Designing a minibinder against a DUF4143 domain-containing protein

The target was a DUF4143 domain-containing protein from a Flavobacteriaceae bacterium.

Target sequence: MVHYNDTYGYKVDAIVQKRNGDYAAFEIKLGVGYIEEAAANLKKFAANIDLEKMESPKSLNIITGTGMSYSRPDGINVISLASLGV

Starting binder sequence: QIEELFHIRFPKDEDDFEEIIIKLYKVFKDRGSPEFVRIIYILIRAMRPVLNDVDSDEKIIIYLFSKDGVLIIIIEVDDDGITITIYIKDRR

Nothing was measured: all structures and effects on binding were computed predictions.

The first mutant put lysine in place of the binder's Glu58, valine in place of Ile61 and lysine in place of Leu64, all on its second strand. Glu58 and Ile61 had hydrogen-bonded to the backbones of target Arg19 and Gln17 respectively, and Leu64 had rested on target Ala14. Predicted affinity fell sharply relative to the starting design, which was retained. No reliable binding arrangement emerged. A charge beside the nonpolar alanine may have hurt, but no swap was tested alone.

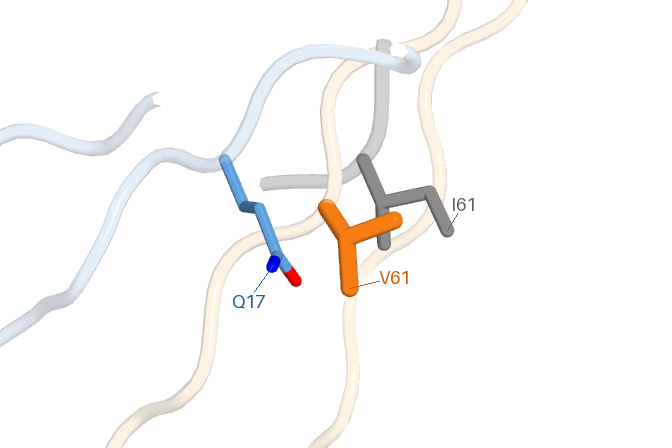
Valine (orange) in place of binder Ile61 (gray), with target Gln17 (blue). In every panel, a dashed line is a polar contact in that particular model; a bond that most other predictions lack is treated as absent in the text.

The next mutant had glutamate in place of Val70, a third-strand residue that lay against target Tyr4. This swap was predicted to weaken binding greatly and was dropped. The binder could no longer be placed with confidence, perhaps because a carboxylate was poorly tolerated in a partly buried spot.

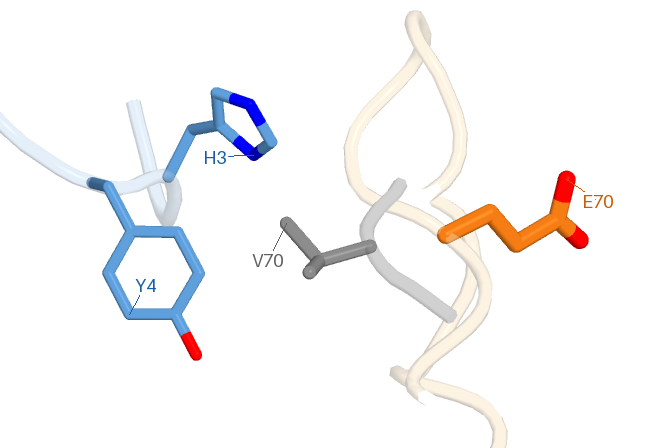
Glutamate in place of Val70, overlaid on the earlier design's pose, with target His3 and Tyr4.

Lysine in place of His7, on the first strand, came with methionine in place of Leu43, on the second helix. Neither old residue had touched the target consistently. The mutant was predicted to be a better binder than the start and became the best design so far. The binder shifted, and Met43 reached target Ala14, Ile28 and Ile63, while Lys7 made no lasting contact. Methionine's long, flexible side chain plausibly suited this hydrophobic patch, though its share of the gain was not isolated.

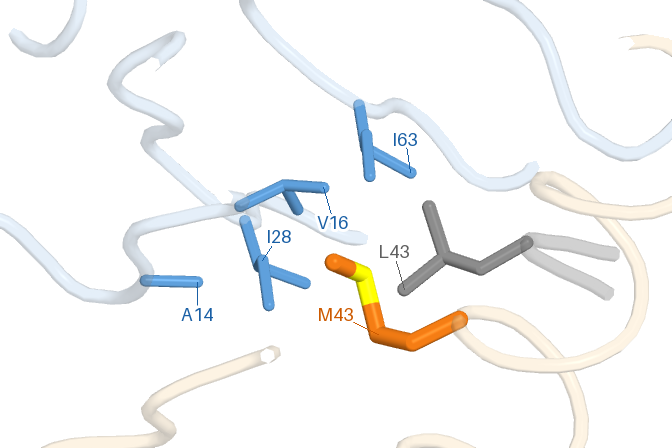
Methionine in place of Leu43, with target Ala14, Val16, Ile28 and Ile63.

Onto that design went arginine in place of Ile21, lysine in place of Ile39 and threonine in place of Ile61. Ile21, on the first helix, had no stable contact; Ile39, on the second, grazed target Ile28; and Ile61 paired its backbone with target Gln17. The mutant was modelled to bind tighter than the best design so far, and all three swaps were carried forward. Lys39 lay against target Ile28 and formed a salt bridge with target Asp13, Thr61 kept the backbone bond, and Arg21 stayed out of the interface. Binder Leu64 regained target Ala14, while Glu58 lost its bond to target Arg19. Lysine's greasy stem and charged tip may have suited its mixed surroundings, but the credit belonged to the set.

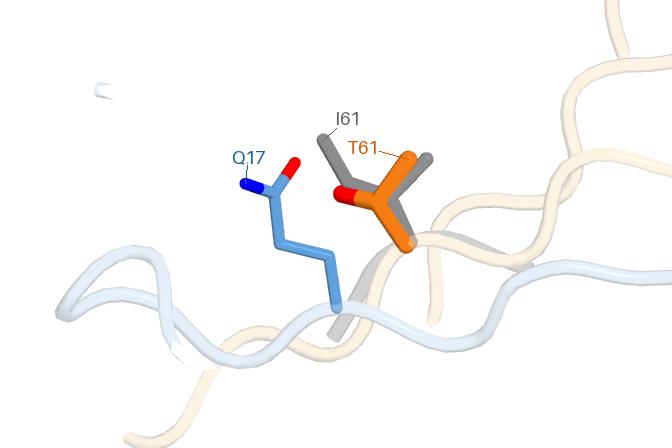
Threonine in place of Ile61, with target Gln17.

Aspartate in place of Glu58 was combined with glutamate in place of Tyr63. Glu58 had brushed target Lys18 and Arg19, and Tyr63 had met target Ile15 through both packing and a backbone hydrogen bond. The predicted effect on binding was unfavorable, and neither swap was kept. Asp58 only skimmed target Arg19, while Glu63 held the backbone bond but lost the packing. Removing an aromatic cover from the isoleucine was a likely cost.

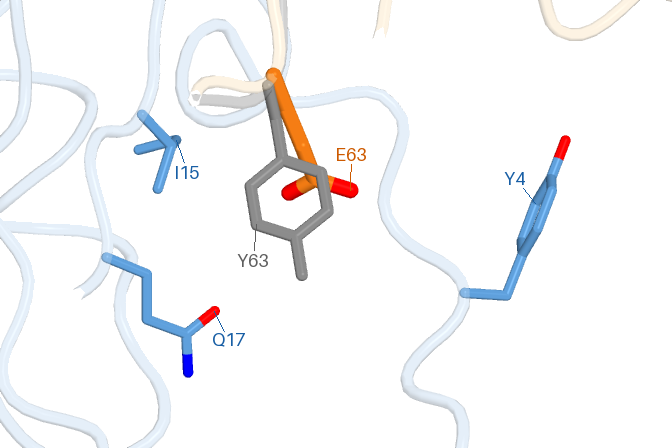
Glutamate in place of Tyr63, with target Tyr4, Ile15 and Gln17.

Another mutant had isoleucine in place of Val70, which by then only grazed target Asp6. Computed affinity stayed about level with the best design so far, so valine remained. Ile70 sat more firmly against that aspartate, and binder Glu58 and Phe65 gained contact with target Lys18 and Tyr4 respectively. Together with the glutamate result, this suggested that staying nonpolar mattered more here than extra bulk.

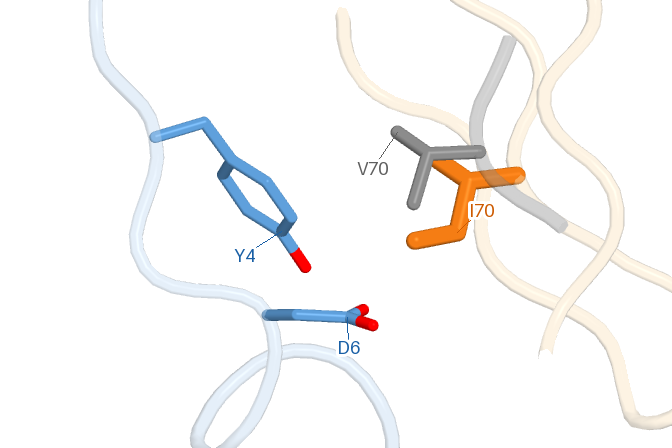
Isoleucine in place of Val70, with target Tyr4 and Asp6.

Proline was tried in place of Asp90, a loop residue with no regular target contact. The swap was predicted to leave binding essentially unchanged and was not adopted. Pro90 also stayed clear of the target, which probably explained the tolerance. Added contacts from binder Glu58 and Phe65 brought no evident benefit.

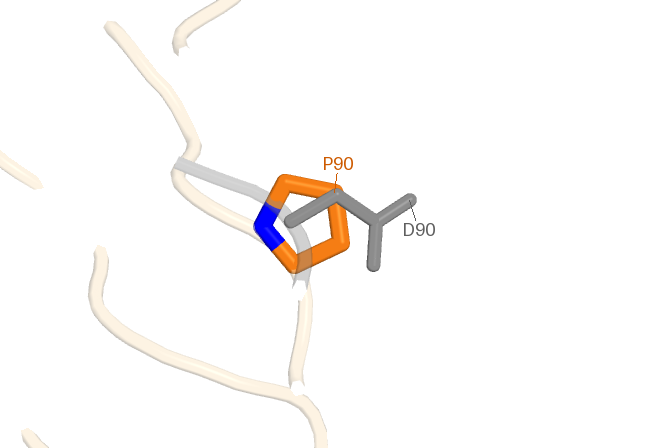
Proline in place of Asp90, with no target residue near enough to show.

Serine in place of Thr61 came with methionine in place of Arg91. Thr61 had paired with the backbone of target Gln17, and the loop residue Arg91 had formed a salt bridge with target Asp6. The mutant was predicted to be about as good a binder as the best design so far, which stood. Ser61 kept the pairing, as expected of a main-chain bond. The salt bridge vanished, as did the contact of Leu64 with target Ala14, while Glu58 gained target Lys18. The bridge therefore seemed dispensable.

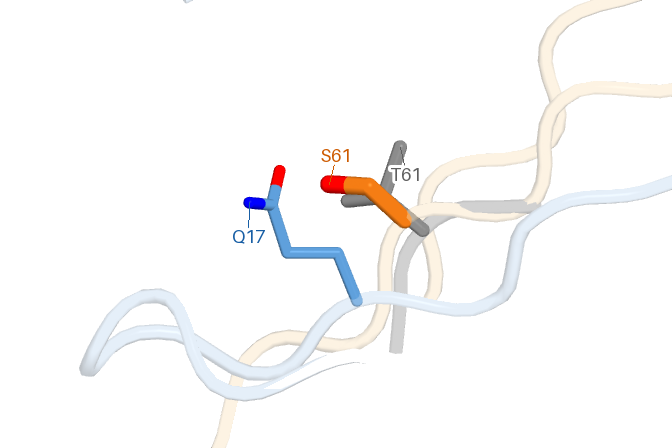
Serine in place of Thr61, with target Gln17.

The next mutant carried aspartate in place of Ala46 and tryptophan in place of both Tyr63 and Lys67. Ala46 had lightly touched target Ile63 and Leu84, binder Tyr63 had covered target Ile15, and Lys67 had no steady partner. It was modelled to bind far more weakly than the best design so far and was discarded. Trp63 kept tyrosine's contacts, but neither Asp46 nor Trp67 engaged the target. The binder moved, its Arg38 losing target Leu30 and its Lys39 losing target Asp13 and Ile28. A charge facing hydrophobic residues may have displaced the helix, although the tryptophans could have contributed.

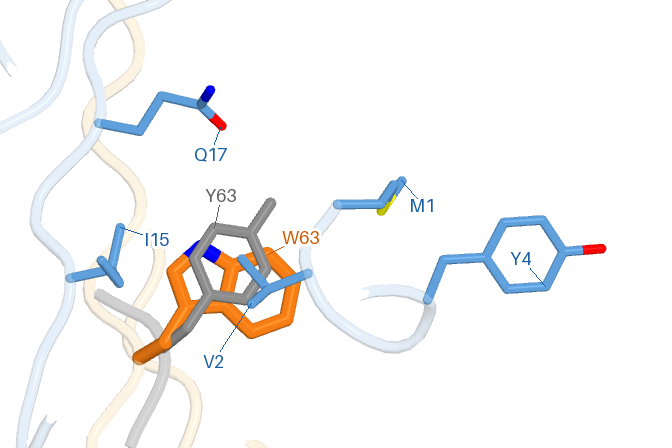
Tryptophan in place of Tyr63, with target Tyr4, Ile15 and Gln17 among its neighbors.

Phenylalanine went in place of Lys59, which had lain along target Arg19 and bonded to it backbone to backbone. The computed effect on binding was neutral, and lysine stayed. Phe59 preserved both interactions, suggesting that either a ring or a long chain could rest against the arginine.

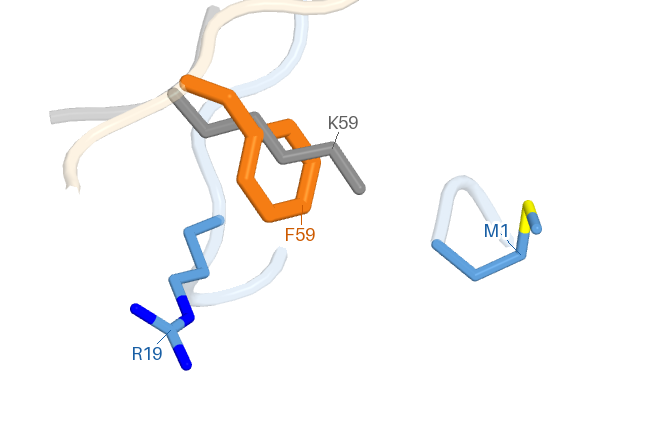
Phenylalanine in place of Lys59, with target Met1 and Arg19.

Leucine in place of Met47 was paired with valine in place of Ile62. Both old residues had leaned on target Val16, from helix and strand respectively. Predicted affinity held roughly level, and the swaps were left out. Both replacements still reached that valine, which apparently accepted different aliphatic partners.

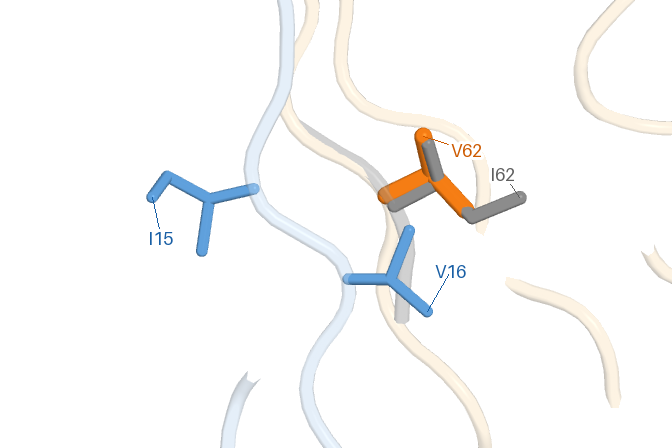
Valine in place of Ile62, with target Ile15 and Val16.

Then came glutamate in place of Pro49, glycine in place of Ser66 and proline in place of Lys67. Only Pro49 had a contact, a faint one with target Leu84. The swaps were predicted to leave binding much as it was and were not kept. Glu49 settled against that leucine and Phe65 gained target Tyr4, while Gly66 and Pro67 stayed unengaged. These contacts were perhaps too peripheral to matter.

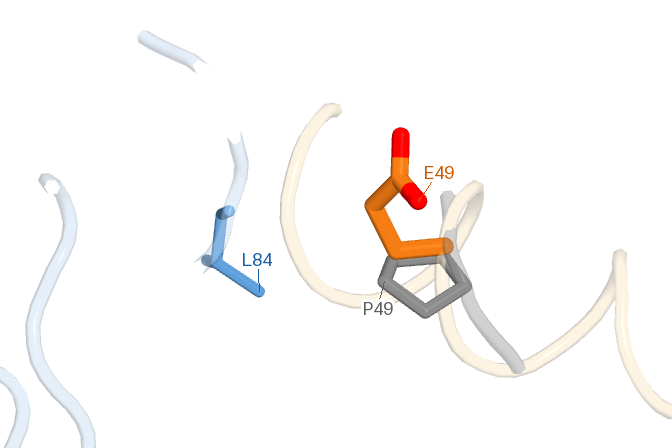
Glutamate in place of Pro49, with target Leu84.

Tyrosine was put in place of Phe65, which had touched target Gly9, Ala14 and Ile15 and paired with the backbone of target Asp13. The mutant was expected to bind about as well as the best design so far, so phenylalanine remained. Tyr65 exchanged target Ala14 for Asn5 and kept the rest, and binder Leu64 also lost that alanine. The hydroxyl seemed to redistribute contacts without net gain.

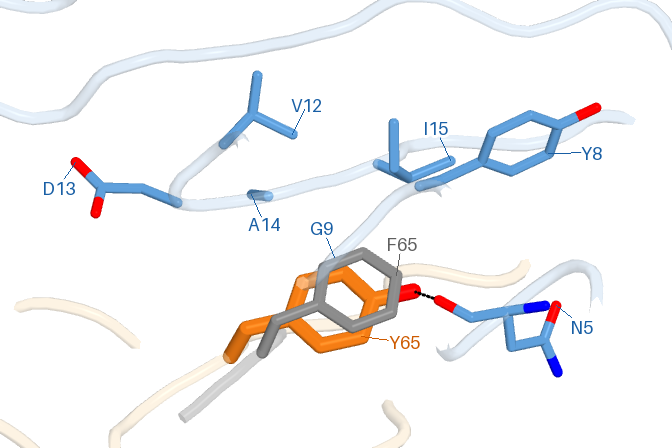
Tyrosine in place of Phe65, with target residues including Asn5, Gly9, Asp13 and Ile15.

Alanine in place of Arg45 came with aspartate in place of Ser66. Arg45 had skimmed target Leu81, Leu84 and Gly85, and Ser66 had no consistent contact. The mutant was modelled to bind more weakly than the best design so far and was set aside. Ala45 lost touch with the target, binder Ile42 lost target Ile63, and Phe65 lost target Ala14. The reduced packing may have outweighed a new bond from the Asp66 backbone to target Lys11 and closer contact of Lys39 with target Asp13. Either swap could have been responsible.

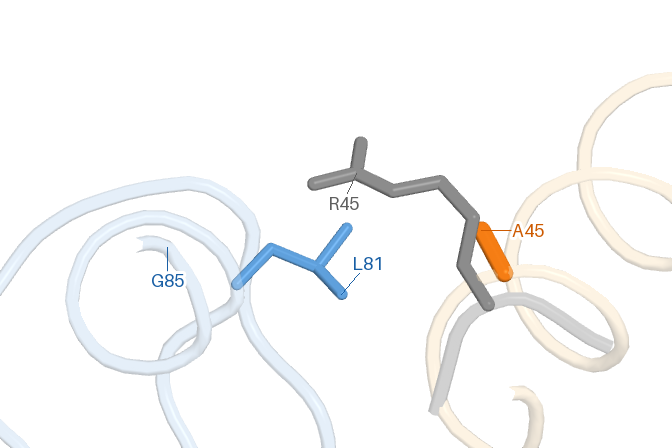
Alanine in place of Arg45, with target Leu81 and Gly85.

Another mutant had tryptophan in place of Arg38, arginine in place of Phe65 and leucine in place of Arg91. Arg38 had rested on target Leu30, Phe65 had covered target Gly9, Ala14 and Ile15, and Arg91 had bridged to target Asp6. The predicted effect was neutral, and none was adopted. Trp38 still met the leucine, and Leu91 merely brushed target Tyr4 and Asn5. Arg65 kept the backbone bond to target Asp13 and traded the ring's packing for a salt bridge to that residue and contact with target Lys11. Gains and losses may have cancelled.

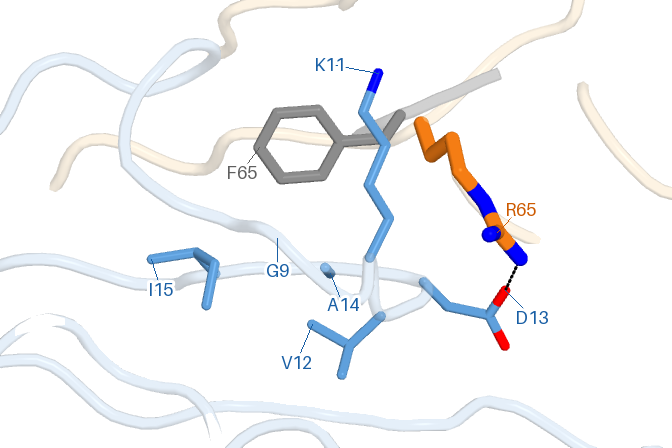
Arginine in place of Phe65, with target residues including Lys11, Asp13 and Ile15.

Asparagine in place of Pro49 was combined with tryptophan in place of Phe65. The proline had grazed target Leu84, and the phenylalanine had lain over target Gly9, Ala14 and Ile15. Computed affinity stayed about level, leaving the best design so far unchanged. Asn49 hydrogen-bonded to the backbone of target Leu84, while Trp65 kept its backbone pairing and exchanged target Gly9 for Tyr4. The site appeared to accommodate various large side chains.

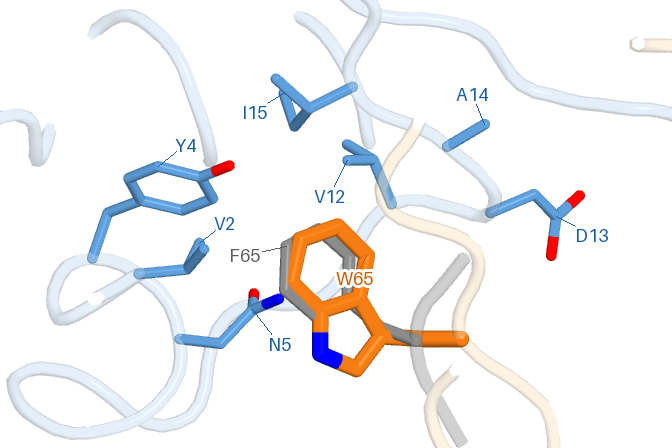
Tryptophan in place of Phe65, with target residues including Tyr4, Asp13, Ala14 and Ile15.

Valine went in place of Ala46, which had only just reached target Ile63 and Leu84. This swap was predicted to strengthen binding and was kept. Val46 packed against target Ile63, and Glu58 recovered its hydrogen bond to the backbone of target Arg19. The larger nonpolar side chain probably filled space that alanine had left open, on a hydrophobic surface ill suited to aspartate.

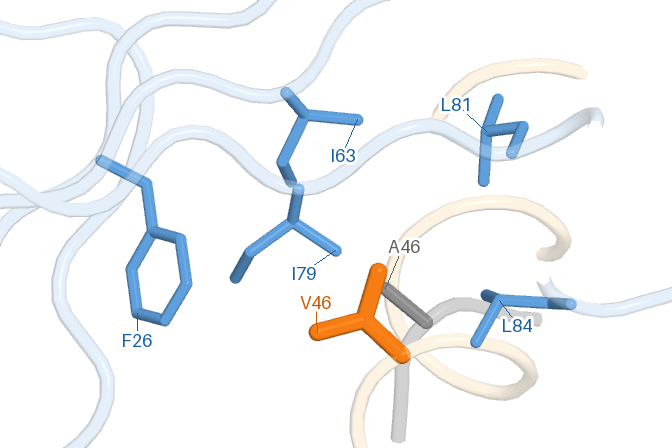
Valine in place of Ala46, with target Phe26, Ile63, Ile79, Leu81 and Leu84.

That mutant was the best overall, with a confidently modelled interface and far better predicted binding than the start. It carried Lys7, Arg21, Lys39, Met43, Val46 and Thr61.

Final sequence: QIEELFKIRFPKDEDDFEEIRIKLYKVFKDRGSPEFVRKIYIMIRVMRPVLNDVDSDEKITIYLFSKDGVLIIIIEVDDDGITITIYIKDRR

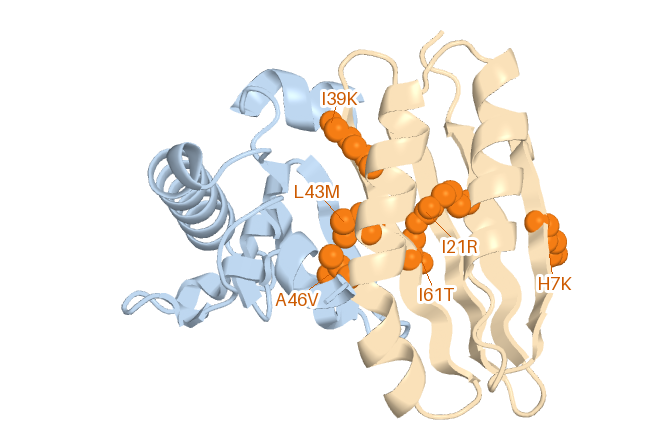
The final complex, with the target pale blue, the binder pale orange and the side chains changed from the start as orange spheres.

The predictions favored a binder that paired a strand with the target and laid a helix over its hydrophobic face. Binder residues 59, 61, 63 and 65 made backbone bonds to target Arg19, Gln17, Ile15 and Asp13 respectively. Their side chains had some freedom: lysine or phenylalanine at 59, threonine or serine at 61, and an aromatic residue or arginine at 65. The favored designs kept a ring at 63 over target Ile15, and aliphatic residues at 62 and 64 against target Val16 and Ala14.

On the helix, the predictions favored nonpolar side chains: Ile42 against target Ile63 and Leu81, Met43 against target Ala14 and Phe26, methionine or leucine at 47 against target Val16, and Val46 against target Ile63, the only gain traced to a single swap. Binder Arg45 bonded to the backbone of target Leu81 and seemed worth keeping, whereas the Lys39 salt bridge was not among the final contacts. The clearest thing to avoid was glutamate at binder position 70. Charges at 46, 63 and 64 also appeared only in mutants predicted to bind worse, though always alongside other swaps.